Mutating a nanobody against small nuclear ribonucleoprotein E

The target is small nuclear ribonucleoprotein E from Spiralia: MAFRGNQKVQKVMVQPINLIFRYLQNKSKVQIWVYEQVNLRIEGKIIGFDEYMNLVLDDACEVHLKKNTRTNLGRILLKGDNISLIQQVIEKENK

The starting nanobody, numbered sequentially along its chain, is: QVQLQQSGGGLVQAGGSLRLSCAASGRTSSTKFVGWFRQAPGKEREFVGGISWRRGTTTYADSVRGRFTISRDDAKATVYLQMNSLKPEDTAVYYCATSQLSYAGGYPDVFPIWGQGTQVTVSS

Predicted starting complex, target first:
Amino acid sequence: MAFRGNQKVQKVMVQPINLIFRYLQNKSKVQIWVYEQVNLRIEGKIIGFDEYMNLVLDDACEVHLKKNTRTNLGRILLKGDNISLIQQVIEKENK
Amino acid sequence: QVQLQQSGGGLVQAGGSLRLSCAASGRTSSTKFVGWFRQAPGKEREFVGGISWRRGTTTYADSVRGRFTISRDDAKATVYLQMNSLKPEDTAVYYCATSQLSYAGGYPDVFPIWGQGTQVTVSS
């Protein structure tokens, strides 16, 4: 039935730093969803961060989903206020 | 500039314990995260764990989780690595390192300042 948001939000907020640390430790490539930008993703490796979820990303690129283009950005700072979601990219061979 | 002085290594039998120290001196206000790394003969340097200064948040590599504990003493500007239940595969030179990033980990290039290294040898 209907999901109550406060319990789900509370569970996510209990461990946000541990998840980011795990991505950093495993040198995981992540895809980051940018606030109010449904056709733009940022991909890269998190190499450091602060308590405000500002991320230093290495090997970063913009991924434009509608145009199917990628733009290399190198090492960037991504402000936490612009992040809607961080997810691991599971790299498999694709064409 | 920050300088790191390490101490506390040595030879210990399997199952034993050691405590390593990493004392920071000099311009310590820019030190935000202290990491521990280790390098065994013929292997690459690997991250062991670390601690953020402001929050005291710790993180550990899976290979040491539950056996190693990182703590700090603000008054002495010192970070400790308590190593329990030591195994022969823990034999390595251990390094502490600092970063200006509040939270960091297994990327050595974000740690500009390193301690001199301390040998830990675990005999079977």

Every structure and binding outcome here is a computer prediction, not a measurement.

Trial 1. We begin with the starting nanobody as our reference and make G105P and V110D, both in CDR3. G105 grazes the target's L24, while V110 rests against its I47. The variant is predicted to bind far worse, and it has no reliable pose. Proline may restrict the loop, or aspartate may sit poorly against a hydrophobic side chain; we cannot separate the two.

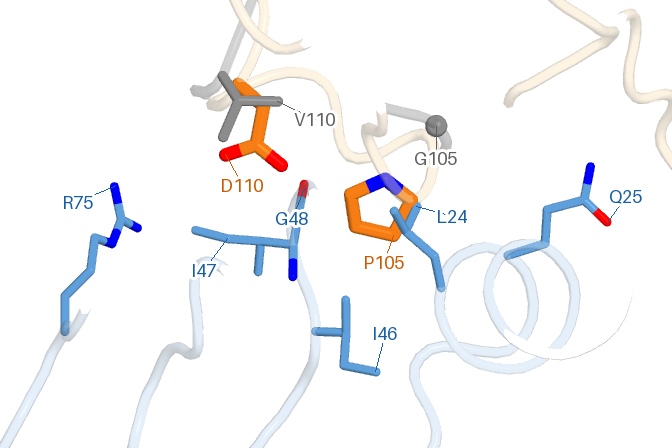
G105P and V110D overlaid on the reference pose near target L24 and I47, with old side chains gray, new ones orange and target residues blue. Throughout, dashed lines are the polar contacts of just the one model drawn; the text counts only contacts that most of the models share.

Trial 2. Next comes Y107Q, also in CDR3, where the tyrosine lies against the target's L24, K27 and I47. This mutation is predicted to weaken binding. Glutamine keeps only the contact with I47, which suggests that the broad ring spans a patch that a slimmer, polar side chain cannot cover.

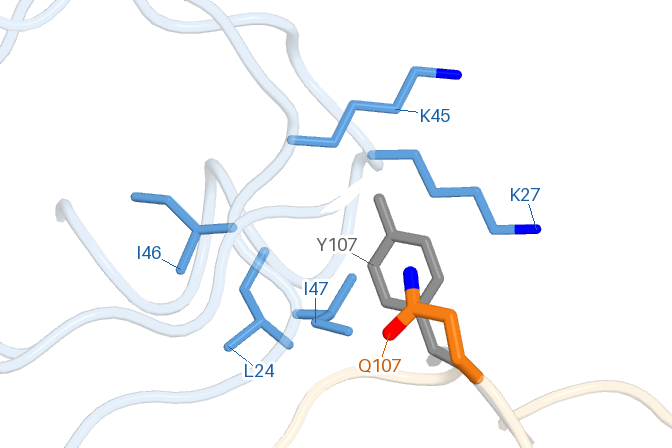
Y107Q with target L24, K27 and I47.

Trial 3. Now we pair T59V in CDR2 with L101Y in CDR3. T59 touches F21 on the target's helix and hydrogen-bonds to its Q25; L101 only skims target strand residues I47, G48, F49 and V56. The pair is predicted to boost binding and becomes the reference. V59 keeps F21 without the hydrogen bond, and Y101 settles onto I47, G48 and V56, probably because the larger ring fills space that leucine leaves open. Target F21 trades the binder's F33 and Y103 for framework residue F47, and the binder's G106 backbone gains a hydrogen bond to Q25. Either mutation, or both, could account for the improvement.

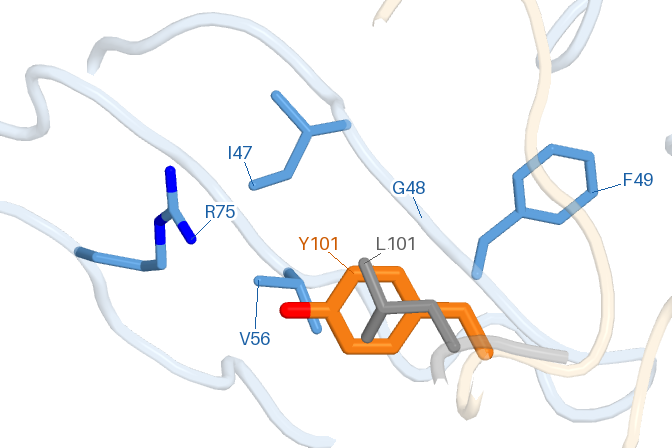
L101Y with target I47, G48, F49 and V56.

Trial 4. Here the only mutation is G105T, at a glycine that lightly brushes the target's F21, L24 and Q25. It ranks far lower, with no dependable placement on the target. So a residue can matter while making little contact. Perhaps there is no room beside the helix, or the loop needs a backbone shape that glycine adopts easily.

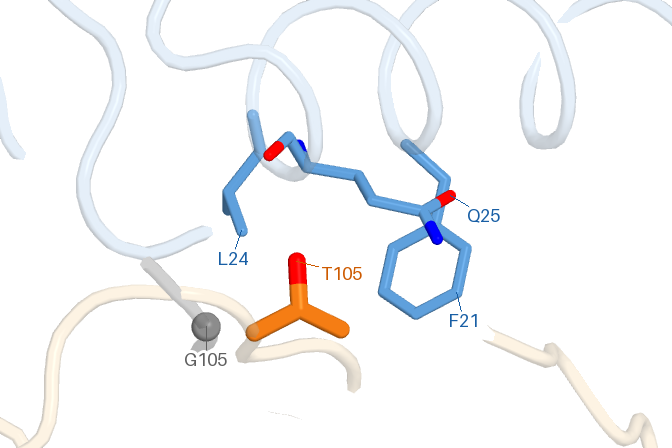
G105T with target F21, L24 and Q25.

Trial 5. Take Y103R together with G106A. Y103 contacts the target's I17, F49, D50 and E51, with a backbone-to-backbone hydrogen bond to F49, and the G106 backbone bonds to target Q25. The combination is predicted to diminish binding. R103 retains only its packing and backbone bond with F49, and the binder's S102 loses its own backbone bond to that residue. A106 keeps the Q25 bond and adds contact with Q25 and K27. The lost packing at 103 is a plausible cause, although the alanine may contribute.

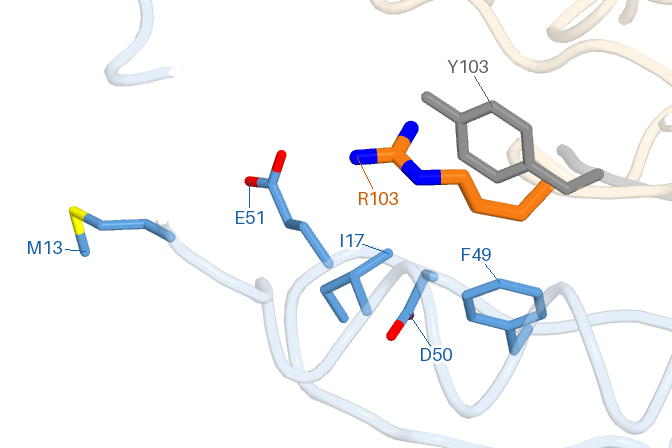
Y103R with target I17, F49, D50 and E51.

Trial 6. We turn to A104F and Y107E. A104 is just within reach of the target's F21, L24 and I47, and Y107 covers L24, K27 and I47. Predicted binding is much weaker, and no convincing pose emerges. Phenylalanine may be too bulky for the space between helix and strand, while glutamate replaces a useful ring with a charge.

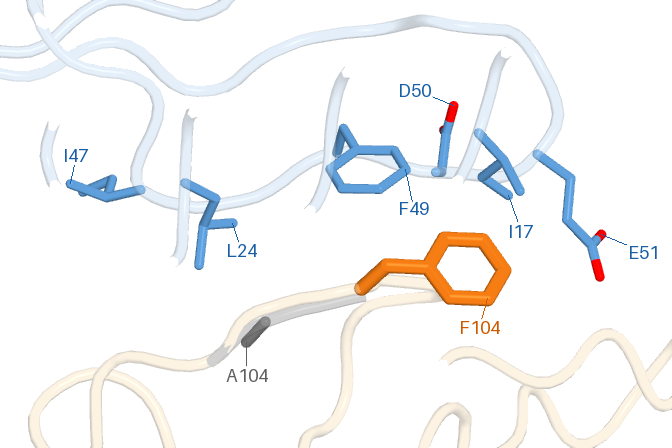
A104F with target L24, I47 and F49.

Trial 7. This trial combines Y103S and A104D, replacing the ring against the target's I17 and F49 and the alanine near its L24 and I47. The variant ranks far below the reference, and its position on the target is uncertain. Serine offers little packing surface, and aspartate brings a charge into hydrophobic surroundings, so either could be responsible.

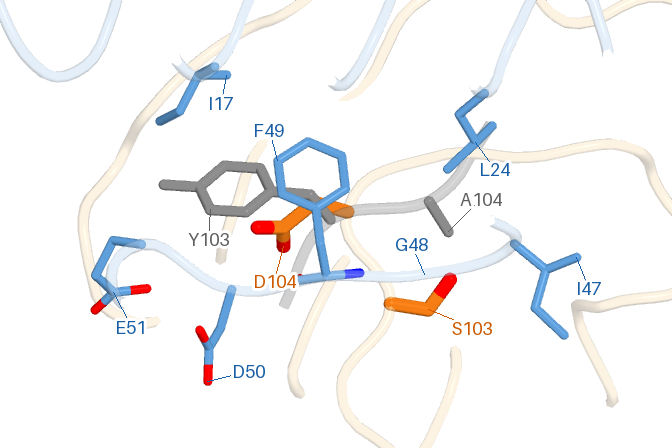
Y103S and A104D overlaid on the reference pose near target I17, L24, I47 and F49.

Trial 8. Now consider V59I with Y103G. V59 leans on target F21, and Y103 on I17, F49, D50 and E51. Together they are predicted to weaken binding greatly, leaving no trustworthy pose. Losing the whole side chain at 103 seems the more drastic change, but this pairing cannot tell us whether isoleucine fits at 59.

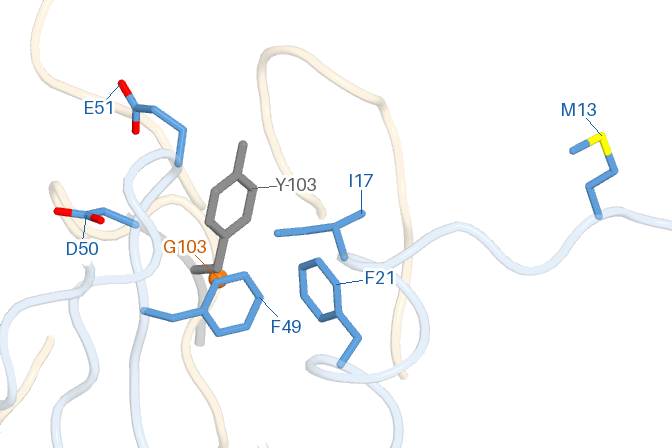
Y103G with target I17, F49, D50 and E51.

Trial 9. We try Y103L alone, again replacing the tyrosine that meets the target's I17, F49, D50 and E51. This design is predicted to bind better, and we carry it forward as the reference. Leucine preserves all those contacts, including the backbone bond to F49. In CDR2, S52 and T57 gain hydrogen bonds to target E51, and T57 also packs against it. The site apparently needs no aromatic ring, and a more compact hydrophobic residue may let CDR2 approach E51.

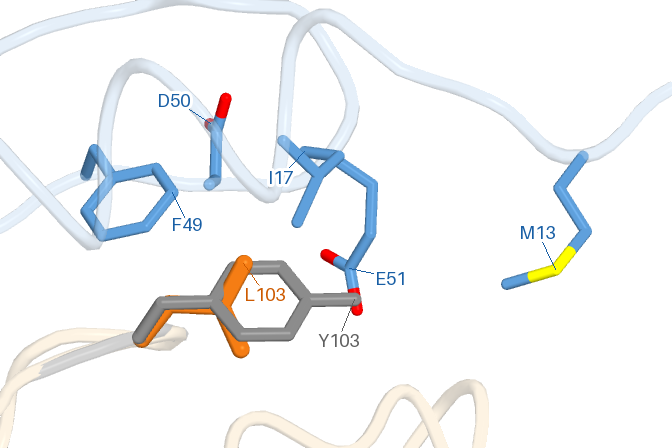
Y103L with target I17, F49, D50 and E51.

Trial 10. With V59T, we restore the original threonine in place of the valine touching target F21. The reversion ranks much lower. T59 still meets F21 and recovers its hydrogen bond to Q25, but the binder loses the G106 bond to Q25, the S52 bond to E51 and the T57 packing on E51. Valine and threonine are nearly the same shape, so this position seems to favor a nonpolar group. Notice that adding one hydrogen bond can come at the expense of others.

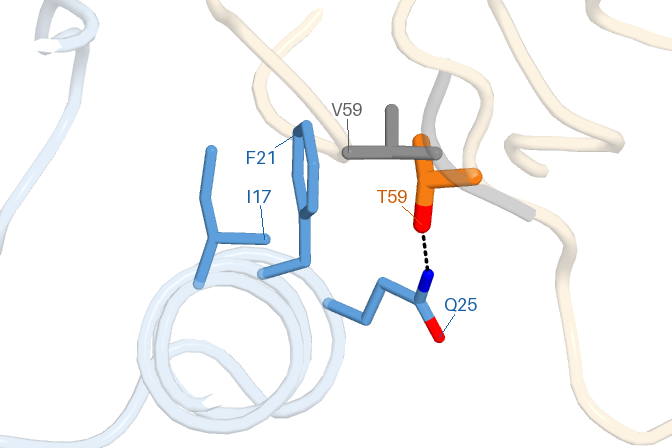
V59T with target I17, F21 and Q25.

Trial 11. The mutations here are L103E and G106Y. L103 sits against the target's I17, F49, D50 and E51, and the G106 backbone now bonds to both Q25 and K27. They are predicted to diminish binding sharply, and the complex has no well-defined arrangement. Glutamate could be repelled by the acidic D50 and E51, and tyrosine could crowd the loop's approach to the helix.

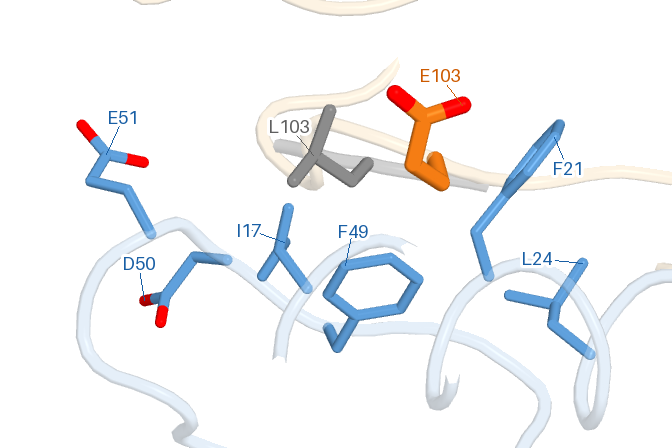
L103E with target I17, F49, D50 and E51.

Trial 12. Next we combine Y101I and A104D. Y101 lies over the target's I47, G48 and V56, while A104 skirts F21, L24, I47 and F49. This variant is predicted to bind much worse and yields no credible pose. Isoleucine may cover the strands less well, and aspartate again faces hydrophobic neighbors, though neither effect is isolated.

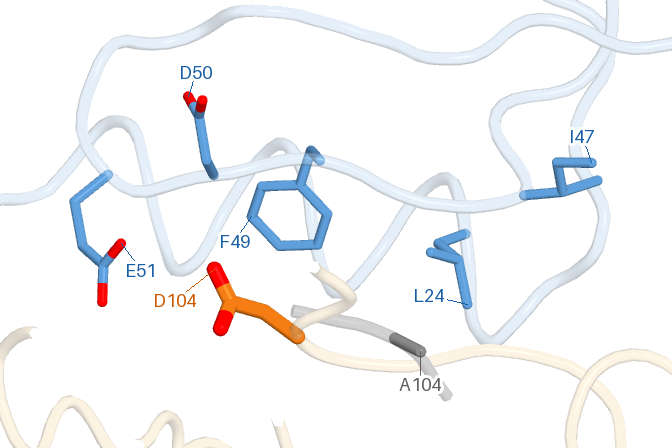
A104D overlaid on the reference pose near target L24, I47 and F49.

Trial 13. We make R55L in CDR2 and A104S in CDR3. R55 rests on the target's E51 and hydrogen-bonds to its Y52; A104 makes only glancing contact with the hydrophobic patch around L24. The result ranks far lower. L55 keeps E51 but loses Y52, S104 bonds to the backbone of target I47, and the binder's R54 gains a salt bridge to E51. These contacts do not readily explain so large a drop. The missing Y52 bond or a partly buried hydroxyl at 104 may play a part.

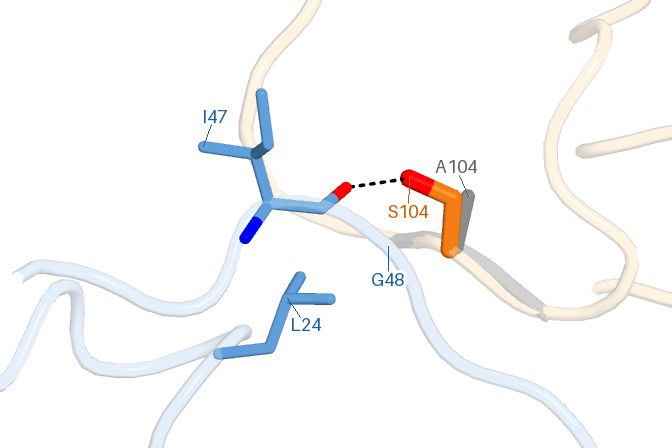
A104S with target L24, I47 and G48.

Trial 14. Back in CDR2, V59P replaces the valine that contacts target F21. It is predicted to weaken binding severely, and no pose can be assigned with confidence. Proline is nonpolar, but it constrains the backbone and lacks an amide hydrogen, so it may distort this part of the nanobody.

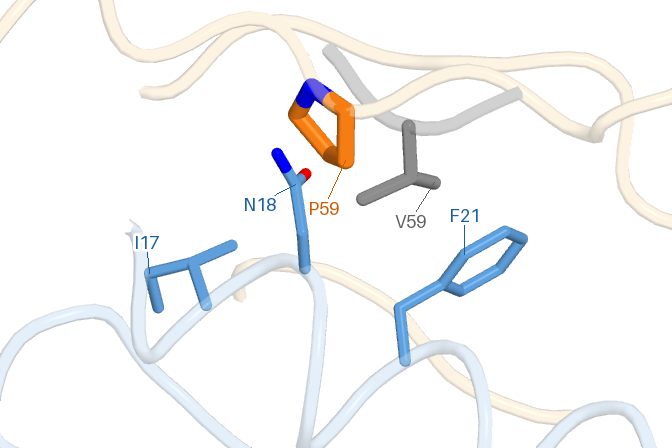
V59P with target I17, N18 and F21.

Trial 15. Now we take Y101S and G106K, changing the ring on the target's I47, G48 and V56 and the glycine whose backbone bonds to Q25 and K27. Binding is predicted to be far worse, with the docking left unresolved. Serine probably gives up the strand packing, and lysine may bring unwelcome bulk and positive charge beside K27.

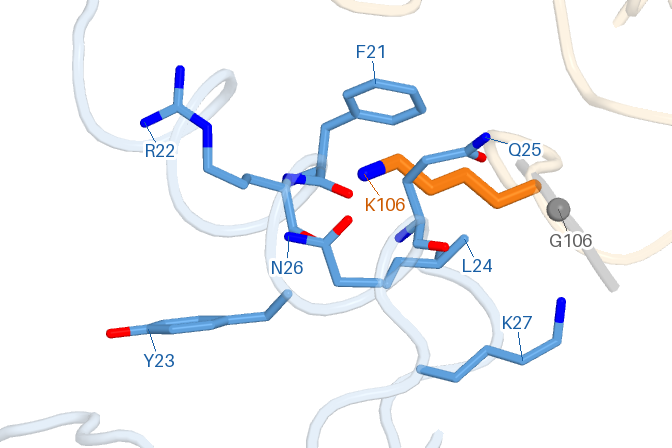
G106K overlaid on the reference pose near target L24, Q25 and K27.

Trial 16. Y107I replaces the tyrosine spanning the target's L24, K27 and I47. The mutant ranks far lower and has no reliable pose. As glutamine also ranks lower here, the likely requirement is the reach and flat shape of the ring, which hydrophobicity alone does not supply.

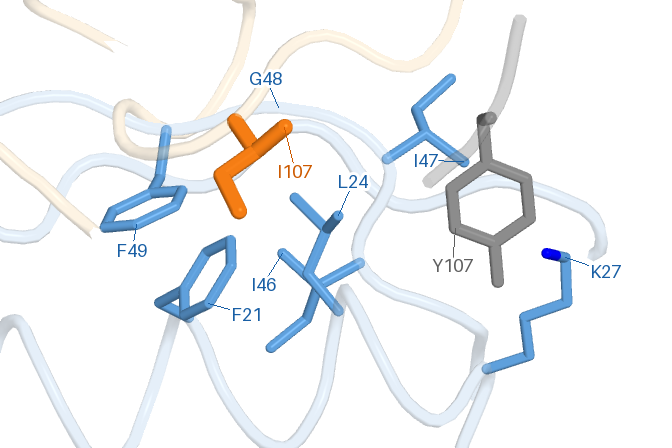
Y107I overlaid on the reference pose near target L24, K27 and I47.

The best design overall comes from trial 9 and carries T59V, L101Y and Y103L. It ranks higher than the starting nanobody, and its predicted interface is moderately confident. Its sequence is: QVQLQQSGGGLVQAGGSLRLSCAASGRTSSTKFVGWFRQAPGKEREFVGGISWRRGTTVYADSVRGRFTISRDDAKATVYLQMNSLKPEDTAVYYCATSQYSLAGGYPDVFPIWGQGTQVTVSS

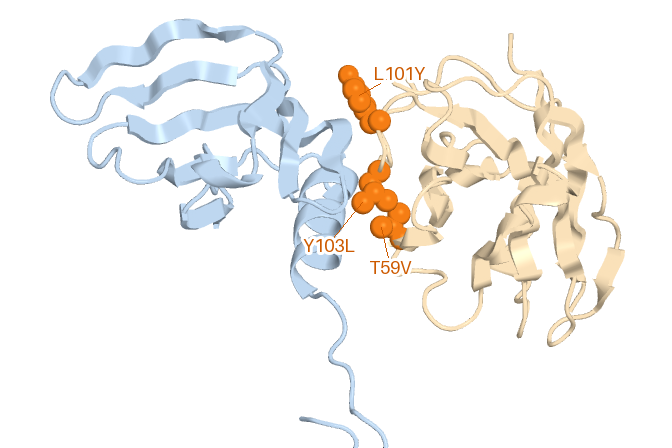
The final complex, with the target pale blue, the binder pale orange and side chains that differ from the start as orange spheres.

So what does this target want? The predictions favor hydrophobic coverage of its helix and neighboring strands. The clearest preferences, each shown by single mutations, are binder V59 against target F21, L103 against I17 and F49, Y107 across L24, K27 and I47, and glycine at 105. Y101 over target I47, G48 and V56 also looks useful, though it is never tested alone. Polar contacts complete the modelled interface: the binder's 103 backbone pairs with F49, its G106 backbone meets Q25 and K27, and CDR2 hydrogen-bonds to E51 and Y52.

The predictions argue against threonine or proline at binder position 59, threonine at 105, and glutamine or isoleucine at 107. More tentatively, since the evidence comes from paired mutations, they favor keeping A104 and G106 small, avoiding tiny or charged residues at 103, and keeping charge away from 104 and 110.